# Nanobody mutations against an antibiotic biosynthesis monooxygenase

The target is an antibiotic biosynthesis monooxygenase from Crocinitomicaceae.

Target sequence: MSITRIVKMSFKPEHAAAFEAYFLTIKSKVAGQPGCRGVKLLKEKGETGVFFTYSQWDSEVDLNNYRHTETFGQIWPTVKNWFADKAGAWTVEEM

Starting nanobody, numbered sequentially rather than by an antibody scheme: QVQLQESGGGLVQAGGSLRLSCAASGITIRSSFLAWYRQTPGKQRERIAIIAPGGQTKYVDSVKGRFTISRDDAKNTMYLQMNSLIPEDTAVYYCNLFQIINSEIYKFWGRGTQVTVSS

The two are predicted to dock like this:
């Protein structure tokens, strides 16, 4: 059953622009993962430092497999160091 | 020491083209994010184009379709091809380089090159 993964990230002002740029390298790496149907970066209007990633997966198993890859293991620790606040994540389904 | 030197600016008539270059020394561009910014008097610098180490690009809407950022890692140089120029493109253009190393961000700037588009 297909699922959607939403991640909210809040960045320190000095890191927000760097994250937006870094996502250019992330997008294709995540989109190329087995079972991934795509990933989008959403930026909150108003230069708040808040971003969301929106990704779609064939199954929760595929998402979980991605989260155990070397790719995820490089991305998440890097961006976590730039957070201004605790990130949020939701796995949801379209109704 | 790291230096970024822009070249290729100048005066051009509306509808014309220019190609800006940014040569880097003291640092390799191969692992770097590279960007062009522009600034008009009294305004903040605006990032208008960026190219990632893997070649992915992004442009602001005002230049999309007219400007092309590129990189030549072997020559340690990036470029901005500017076509269909309009007077609103008149600005000082700056090259920017940054690297992410162990979650740390290292940024460098060129001195800028003037582009003037006459009507």
């Amino acid at each position: 059953m297909s699922i959607t993964r939403i991640v909210k990230m809040s960045f320190k002002p000095e890191h927000a622009a760097a994250f937006e740029a870094y996502f250019l390298t992330i997008k294709s790496k995540v989109a190329g993962q087995p079972g991934c149907r795509g990933v989008k970066l959403l930026k909150e209007k108003g230069e708040t430092g808040v971003f969301f990633t929106y990704s779609q997966w064939d199954s929760e198993v595929d998402l979980n497999n991605y989260r155990h890859t070397e790719t995820f293991g490089q991305i998440w620790p890097t961006v976590k160091n730039w957070f201004a606040d605790k990130a949020g994540a939701w796995t949801v389904e379209e109704m | 020491q790291v230096q970024l030197q822009e070249s290729g600016g100048g005066l051009v008539q509306a509808g014309g083209s220019l190609r800006l270059s940014c040569a880097a020394s003291g640092i390799t561009i191969r692992s770097s994010f590279l960007a062009w910014y522009r600034q008009t008097p009294g305004k903040q610098r605006e990032r208008i184009a960026i190219i990632a180490p893997g070649g992915q690009t992004k442009y602001v809407d005002s230049v999309k379709g007219r400007f092309t950022i590129s990189r030549d890692d072997a020559k340690n140089t990036m470029y901005l091809q500017m076509n269909s120029l309009i007077p609103e493109d008149t600005a000082v253009y700056y090259c920017n380089l940054f690297q992410i190393i162990n979650s740390e961000i290292y940024k460098f700037w060129g001195r800028g090159t003037q582009v003037t588009v006459s009507s």

Every structure and binding outcome described here is a computational prediction, not a measurement.

## CDR3 position 105

In simulations of the complex, the I105N mutant binds far less favorably than the starting nanobody, which remains the working design. The binder's Ile105, in CDR3, lies against the target's His15, Ala18 and Trp82. Asparagine gives up that packing and makes only a hydrogen bond to His15. The polar amide seems a poor substitute for a hydrocarbon side chain on this largely nonpolar patch.

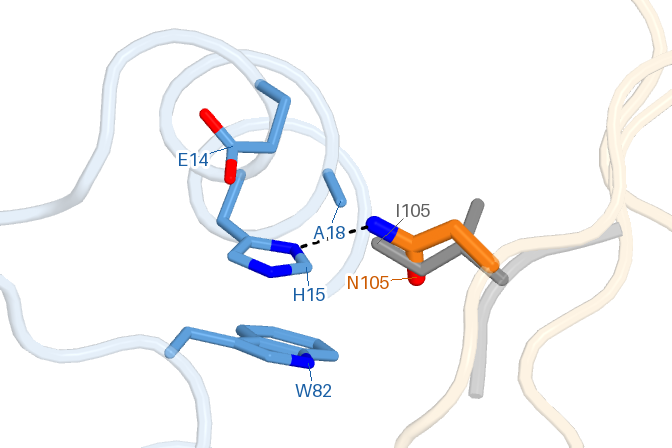
I105N is shown with the old side chain in gray, the new one in orange, and target residues Glu14, His15, Ala18 and Trp82 in blue. These views use one predicted model apiece and draw its polar contacts as dashes; the text follows the consensus of the predictions, so the two can differ.

I105L may leave the binder about as potent as the working design, by prediction, and is not kept. Leucine touches only Ala18 of the target, and the binder's Ala52 and Ser103 lose their side-chain contacts with the target's Leu24 and Asn81, respectively. In exchange, binder Arg47 meets target Ala17, Ser103 hydrogen-bonds to target Thr78, and binder Lys107 bonds to the backbone of target Glu14. These shifts may roughly cancel.

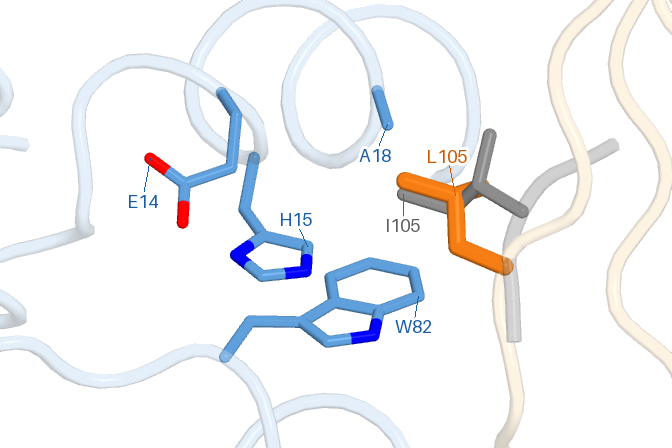
I105L is shown with target residues Glu14, His15, Ala18 and Trp82.

## CDR2 position 58 and CDR3 position 103

The K58T mutant's affinity is estimated to be close to that of the working design, so lysine stays. The binder's Lys58, in CDR2, forms a salt bridge with the target's Glu20 and rests on its Leu24. Threonine keeps only the Leu24 contact, while binder Arg47 reaches target Ala17 and binder Gln56 hydrogen-bonds to the Leu24 backbone. The salt bridge appears dispensable, as solvent-exposed ion pairs often are.

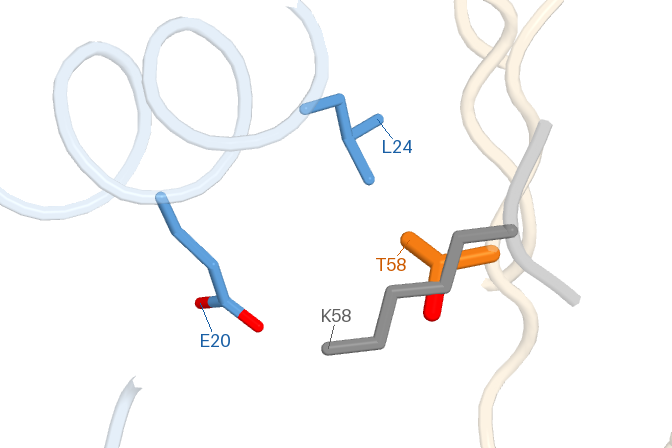
K58T is shown with target residues Glu20 and Leu24.

Together, K58M and S103F probably leave predicted binding just as tight, and neither is carried forward. Methionine replaces the salt bridge with packing against the target's Glu20 and Leu24. In CDR3, the binder's Ser103 touches and hydrogen-bonds to target Asn81 and shares a backbone hydrogen bond with target Trp82. Phenylalanine loses the bond to Asn81, keeps the one to Trp82, and spreads over the target's Pro77, Thr78 and Asn81. The Arg47 and Lys107 contacts seen with I105L also return. The separate effects of the two mutations cannot be told apart.

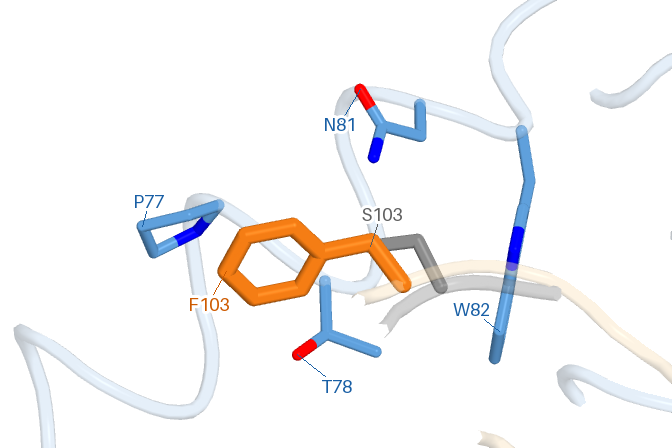
S103F is shown with target residues Pro77, Thr78, Asn81 and Trp82.

## CDR3 positions 98, 105 and 100, with CDR2 position 58

As a result of F98P, predicted affinity falls sharply, and the mutation is dropped. The binder's Phe98 covers the target's Ala18 and Ala21, whose small side chains leave room for a ring to lie against the helix. The proline mutant cannot be placed reliably on the target, so its contacts are unknown. Proline removes the aromatic surface and restricts the backbone, and either could be responsible.

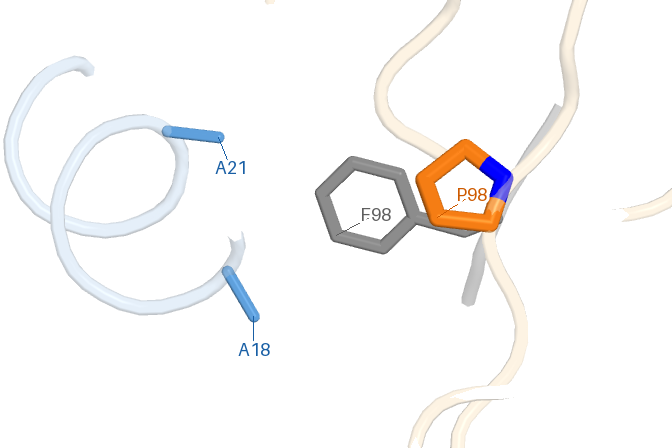
F98P, laid onto the earlier design's pose, is shown with target residues Ala18 and Ala21.

The K58S, I105G double mutant is modelled to engage the target far more weakly than the working design and is set aside. No dependable binding arrangement emerges. Serine cannot form lysine's salt bridge to target Glu20, and glycine has no side chain to cover target His15, Ala18 and Trp82. The earlier single mutants make position 105 the likelier cause, although this pair does not isolate it.

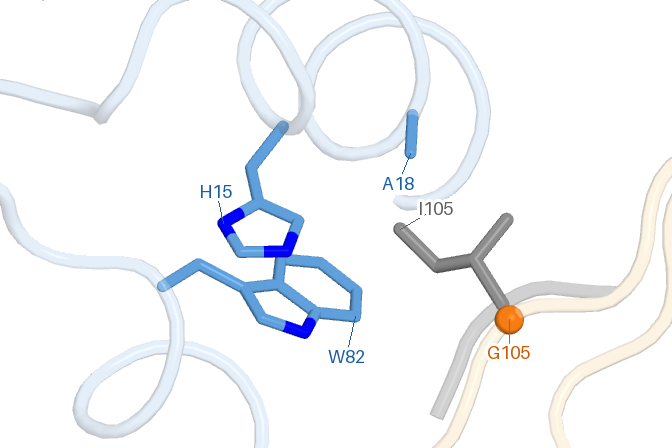
I105G, laid onto the earlier design's pose, is shown with target residues His15, Ala18 and Trp82.

In simulations, the I100T mutant binds much less favorably than the working design, so isoleucine stays. The binder's Ile100 sits against the target's aromatic Tyr22 and Trp82. Threonine is also branched, but it is smaller and carries a hydroxyl, which plausibly suits those rings poorly. That explanation rests on the original contacts, because the mutant's placement is uncertain.

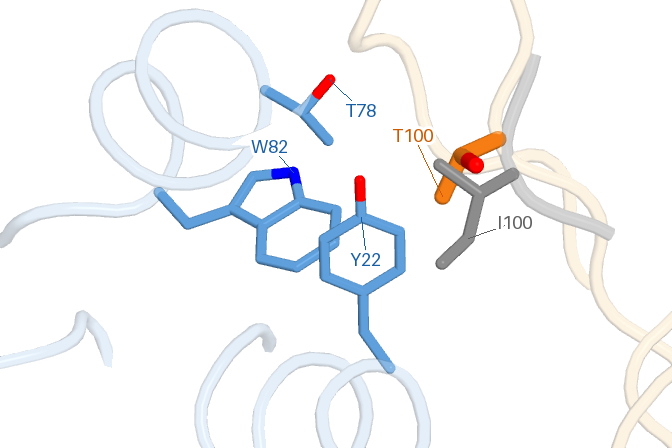
I100T is shown with target residues Tyr22, Thr78 and Trp82.

## The surfaces around the target's Leu24 and Asn81

K58L may make the binder more potent, according to the prediction, and this mutant becomes the working design. Leucine trades the salt bridge for packing against the target's Glu20 and Leu24. Binder Gln56 also bonds to the Leu24 backbone, but it does so in K58T too, without a net gain. Leucine may simply fit this surface well: it is larger than threonine and less flexible than methionine, though methionine appears only in a double mutant.

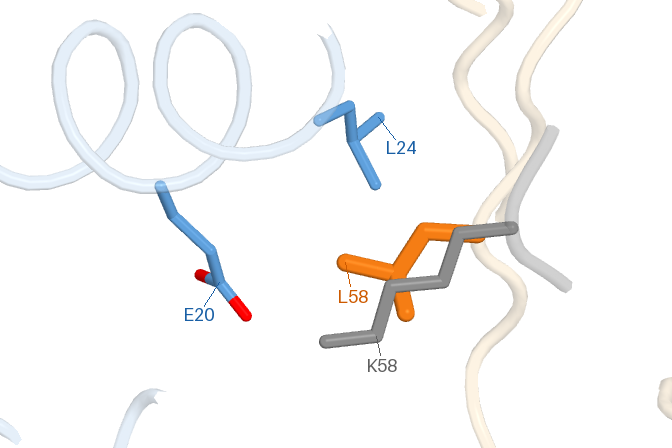
K58L is shown with target residues Glu20 and Leu24.

The S103R mutant's affinity is estimated to be higher than that of the working design, and it is carried forward with K58L. Serine's side-chain contacts with target Asn81 give way to an arginine lying along the target's Pro77 and Thr78. The backbone hydrogen bond with Trp82 persists, another forms with Asn81, and the binder's neighboring Glu104 now bonds to Asn81 as well. Phenylalanine also reaches Pro77 and Thr78 in the earlier double mutant without a net gain, so the benefit may lie in combining packing with these hydrogen bonds.

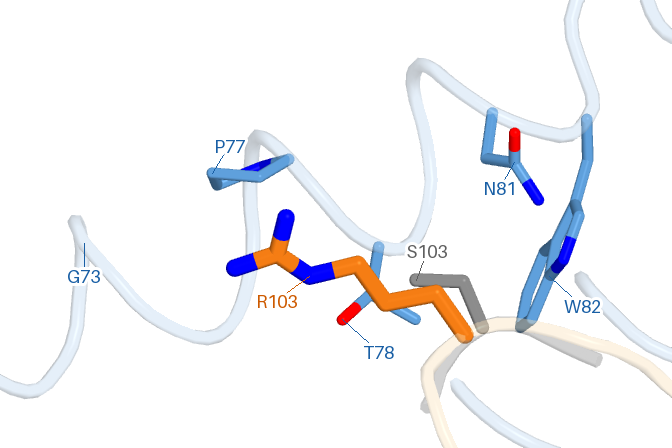
S103R is shown with target residues Gly73, Pro77, Thr78, Asn81 and Trp82.

## CDR2 positions 56 and 50

Q56L probably leaves modelled binding about as tight as before and is not adopted. The binder's Gln56 rests against the target's Leu24, whereas leucine only grazes it. The greater hydrophobicity may bring little when so little surface is buried.

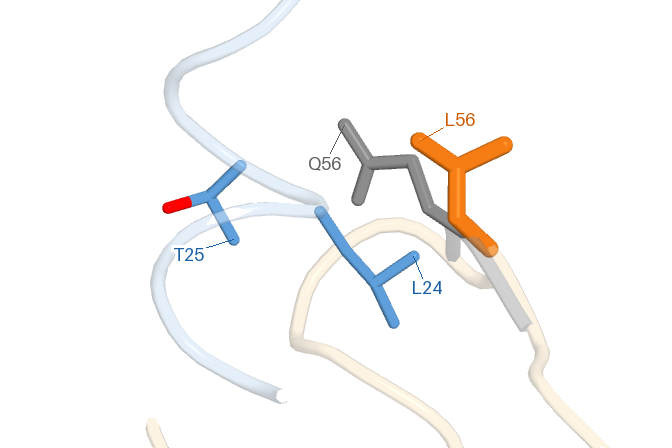
Q56L is shown with target residues Leu24 and Thr25.

With I50V and Q56L together, predicted affinity increases, and both join the working design. Valine is one carbon smaller than the binder's Ile50 and keeps its contact with target Ala21. Leu56 now sits properly against target Leu24, as glutamine does. Since Q56L alone makes little difference, I50V appears to matter, either by itself or in partnership. A smaller residue could let CDR2 settle closer, but the contacts do not establish this.

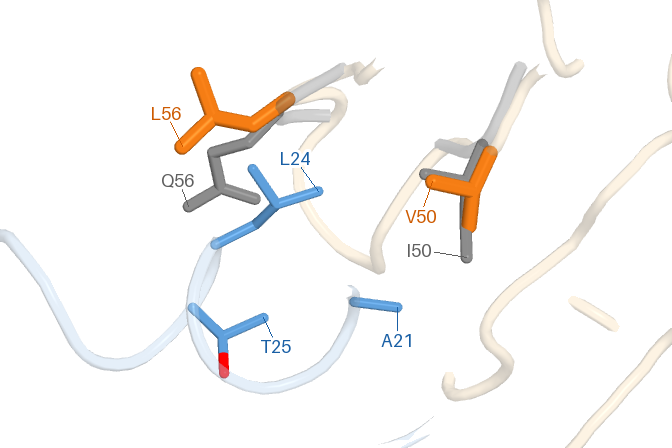
I50V and Q56L are shown with target residues Ala21, Leu24 and Thr25.

## CDR3 positions 105 and 104

The I105F mutant is predicted to engage the target less strongly than the working design and is not kept. Phenylalanine retains isoleucine's contacts with target His15 and Ala18 but misses Trp82. Hydrogen bonds also disappear from binder Arg103 to target Trp82, from Glu104 to target Asn81, and from Lys107 to the target's Glu14 backbone. The ring may be bulky enough to displace the loop, which suggests that shape matters here as well as hydrophobicity.

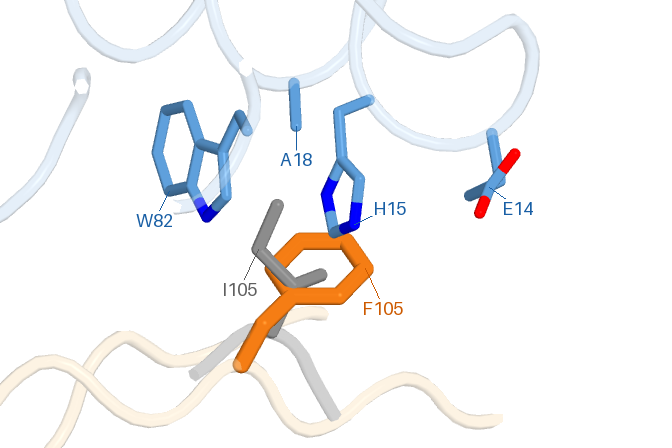
I105F is shown with target residues Glu14, His15, Ala18 and Trp82.

In simulations, the E104I mutant binds about as favorably as the working design, which is unchanged. The binder's Glu104 hydrogen-bonds to target Asn81, while isoleucine cannot and hardly reaches it. That bond seems to contribute little, so it is unlikely to be the main reason for the gain from S103R.

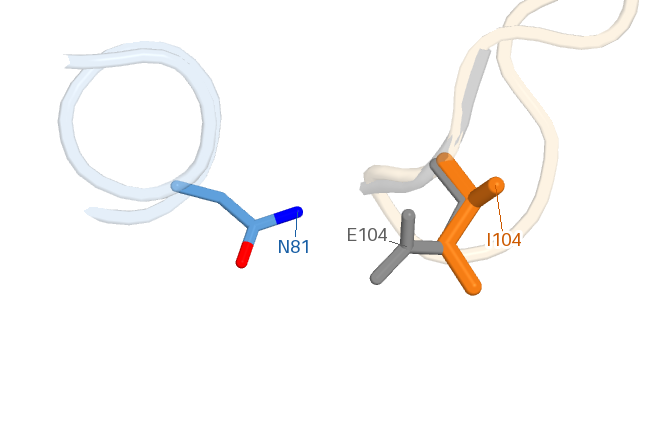
E104I is shown with target residue Asn81.

E104T may likewise leave predicted potency where it is, and glutamate stays. Threonine has a hydroxyl, but the short side chain makes only glancing contact with target Asn81 and does not replace the hydrogen bond.

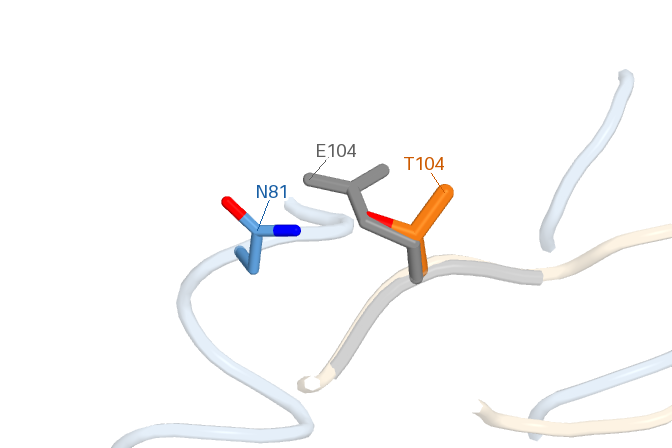
E104T is shown with target residue Asn81.

The E104Y mutant's affinity is estimated to be near that of the working design, and it is not taken up. Despite its length, tyrosine merely brushes target Asn81 in place of glutamate's bond. Such tolerance of different chemistries suggests that position 104 faces mostly solvent.

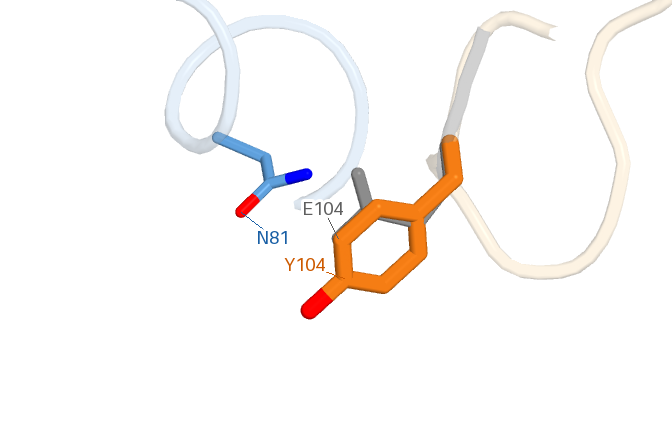
E104Y is shown with target residue Asn81.

## CDR2 position 56 with CDR3 position 103

L56W with R103L probably leaves the binder far less tightly bound in the model, and both are discarded. Tryptophan contacts target Leu24 just as Leu56 does. Leu103 keeps arginine's packing on the target's Pro77 and Thr78 and the backbone bond with Asn81, but loses the one with Trp82. That loss or tryptophan's bulk could contribute, though neither mutation is isolated and the modest contact changes do not fully explain so large a drop.

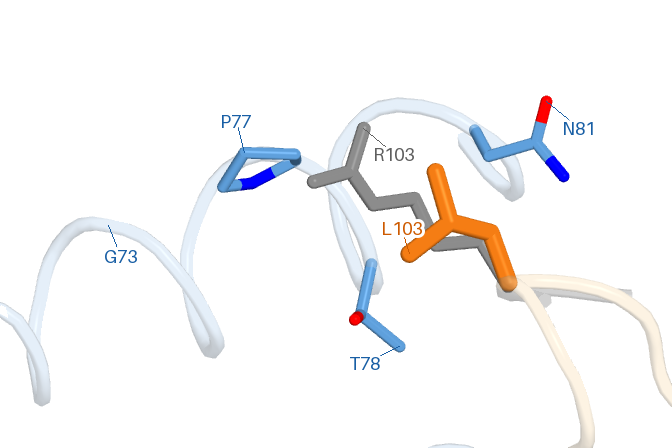
R103L is shown with target residues Gly73, Pro77, Thr78 and Asn81.

## The complex and the target's preferences

The best design carries I50V, Q56L, K58L and S103R. It is predicted to bind far better than the starting nanobody, with a confidently modelled interface.

Final sequence: QVQLQESGGGLVQAGGSLRLSCAASGITIRSSFLAWYRQTPGKQRERIAVIAPGGLTLYVDSVKGRFTISRDDAKNTMYLQMNSLIPEDTAVYYCNLFQIINREIYKFWGRGTQVTVSS

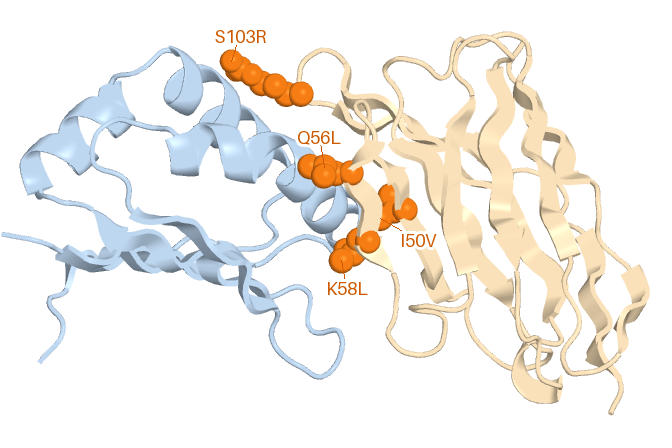
The whole final complex is shown with the target in pale blue, the binder in pale orange, and the side chains that differ from the start as orange spheres.

The predictions favor a binder that covers this helical surface with well-fitted nonpolar side chains. The interface appears to depend on the binder's aromatic Phe98 over target Ala18 and Ala21, Ile100 against target Tyr22 and Trp82, and Ile105 against target His15, Ala18 and Trp82. Leucine is tolerated at 105. Binder Phe33 also covers target Ala21, Tyr22 and Thr25, and framework Arg47 contacts target Ala17 and forms a salt bridge with Glu20, but neither is tested by mutation.

In CDR2, the predictions prefer leucine to lysine at 58, against the target's Glu20 and Leu24, and the pairing of Val50 on Ala21 with Leu56 on Leu24. In CDR3 they favor arginine at 103, lying along the target's Pro77 and Thr78 with backbone hydrogen bonds to Asn81 and Trp82, while position 104 accepts varied side chains. They argue against proline at 98, a small polar residue at 100, a polar or bulky aromatic residue at 105, and the combinations K58S with I105G and L56W with R103L.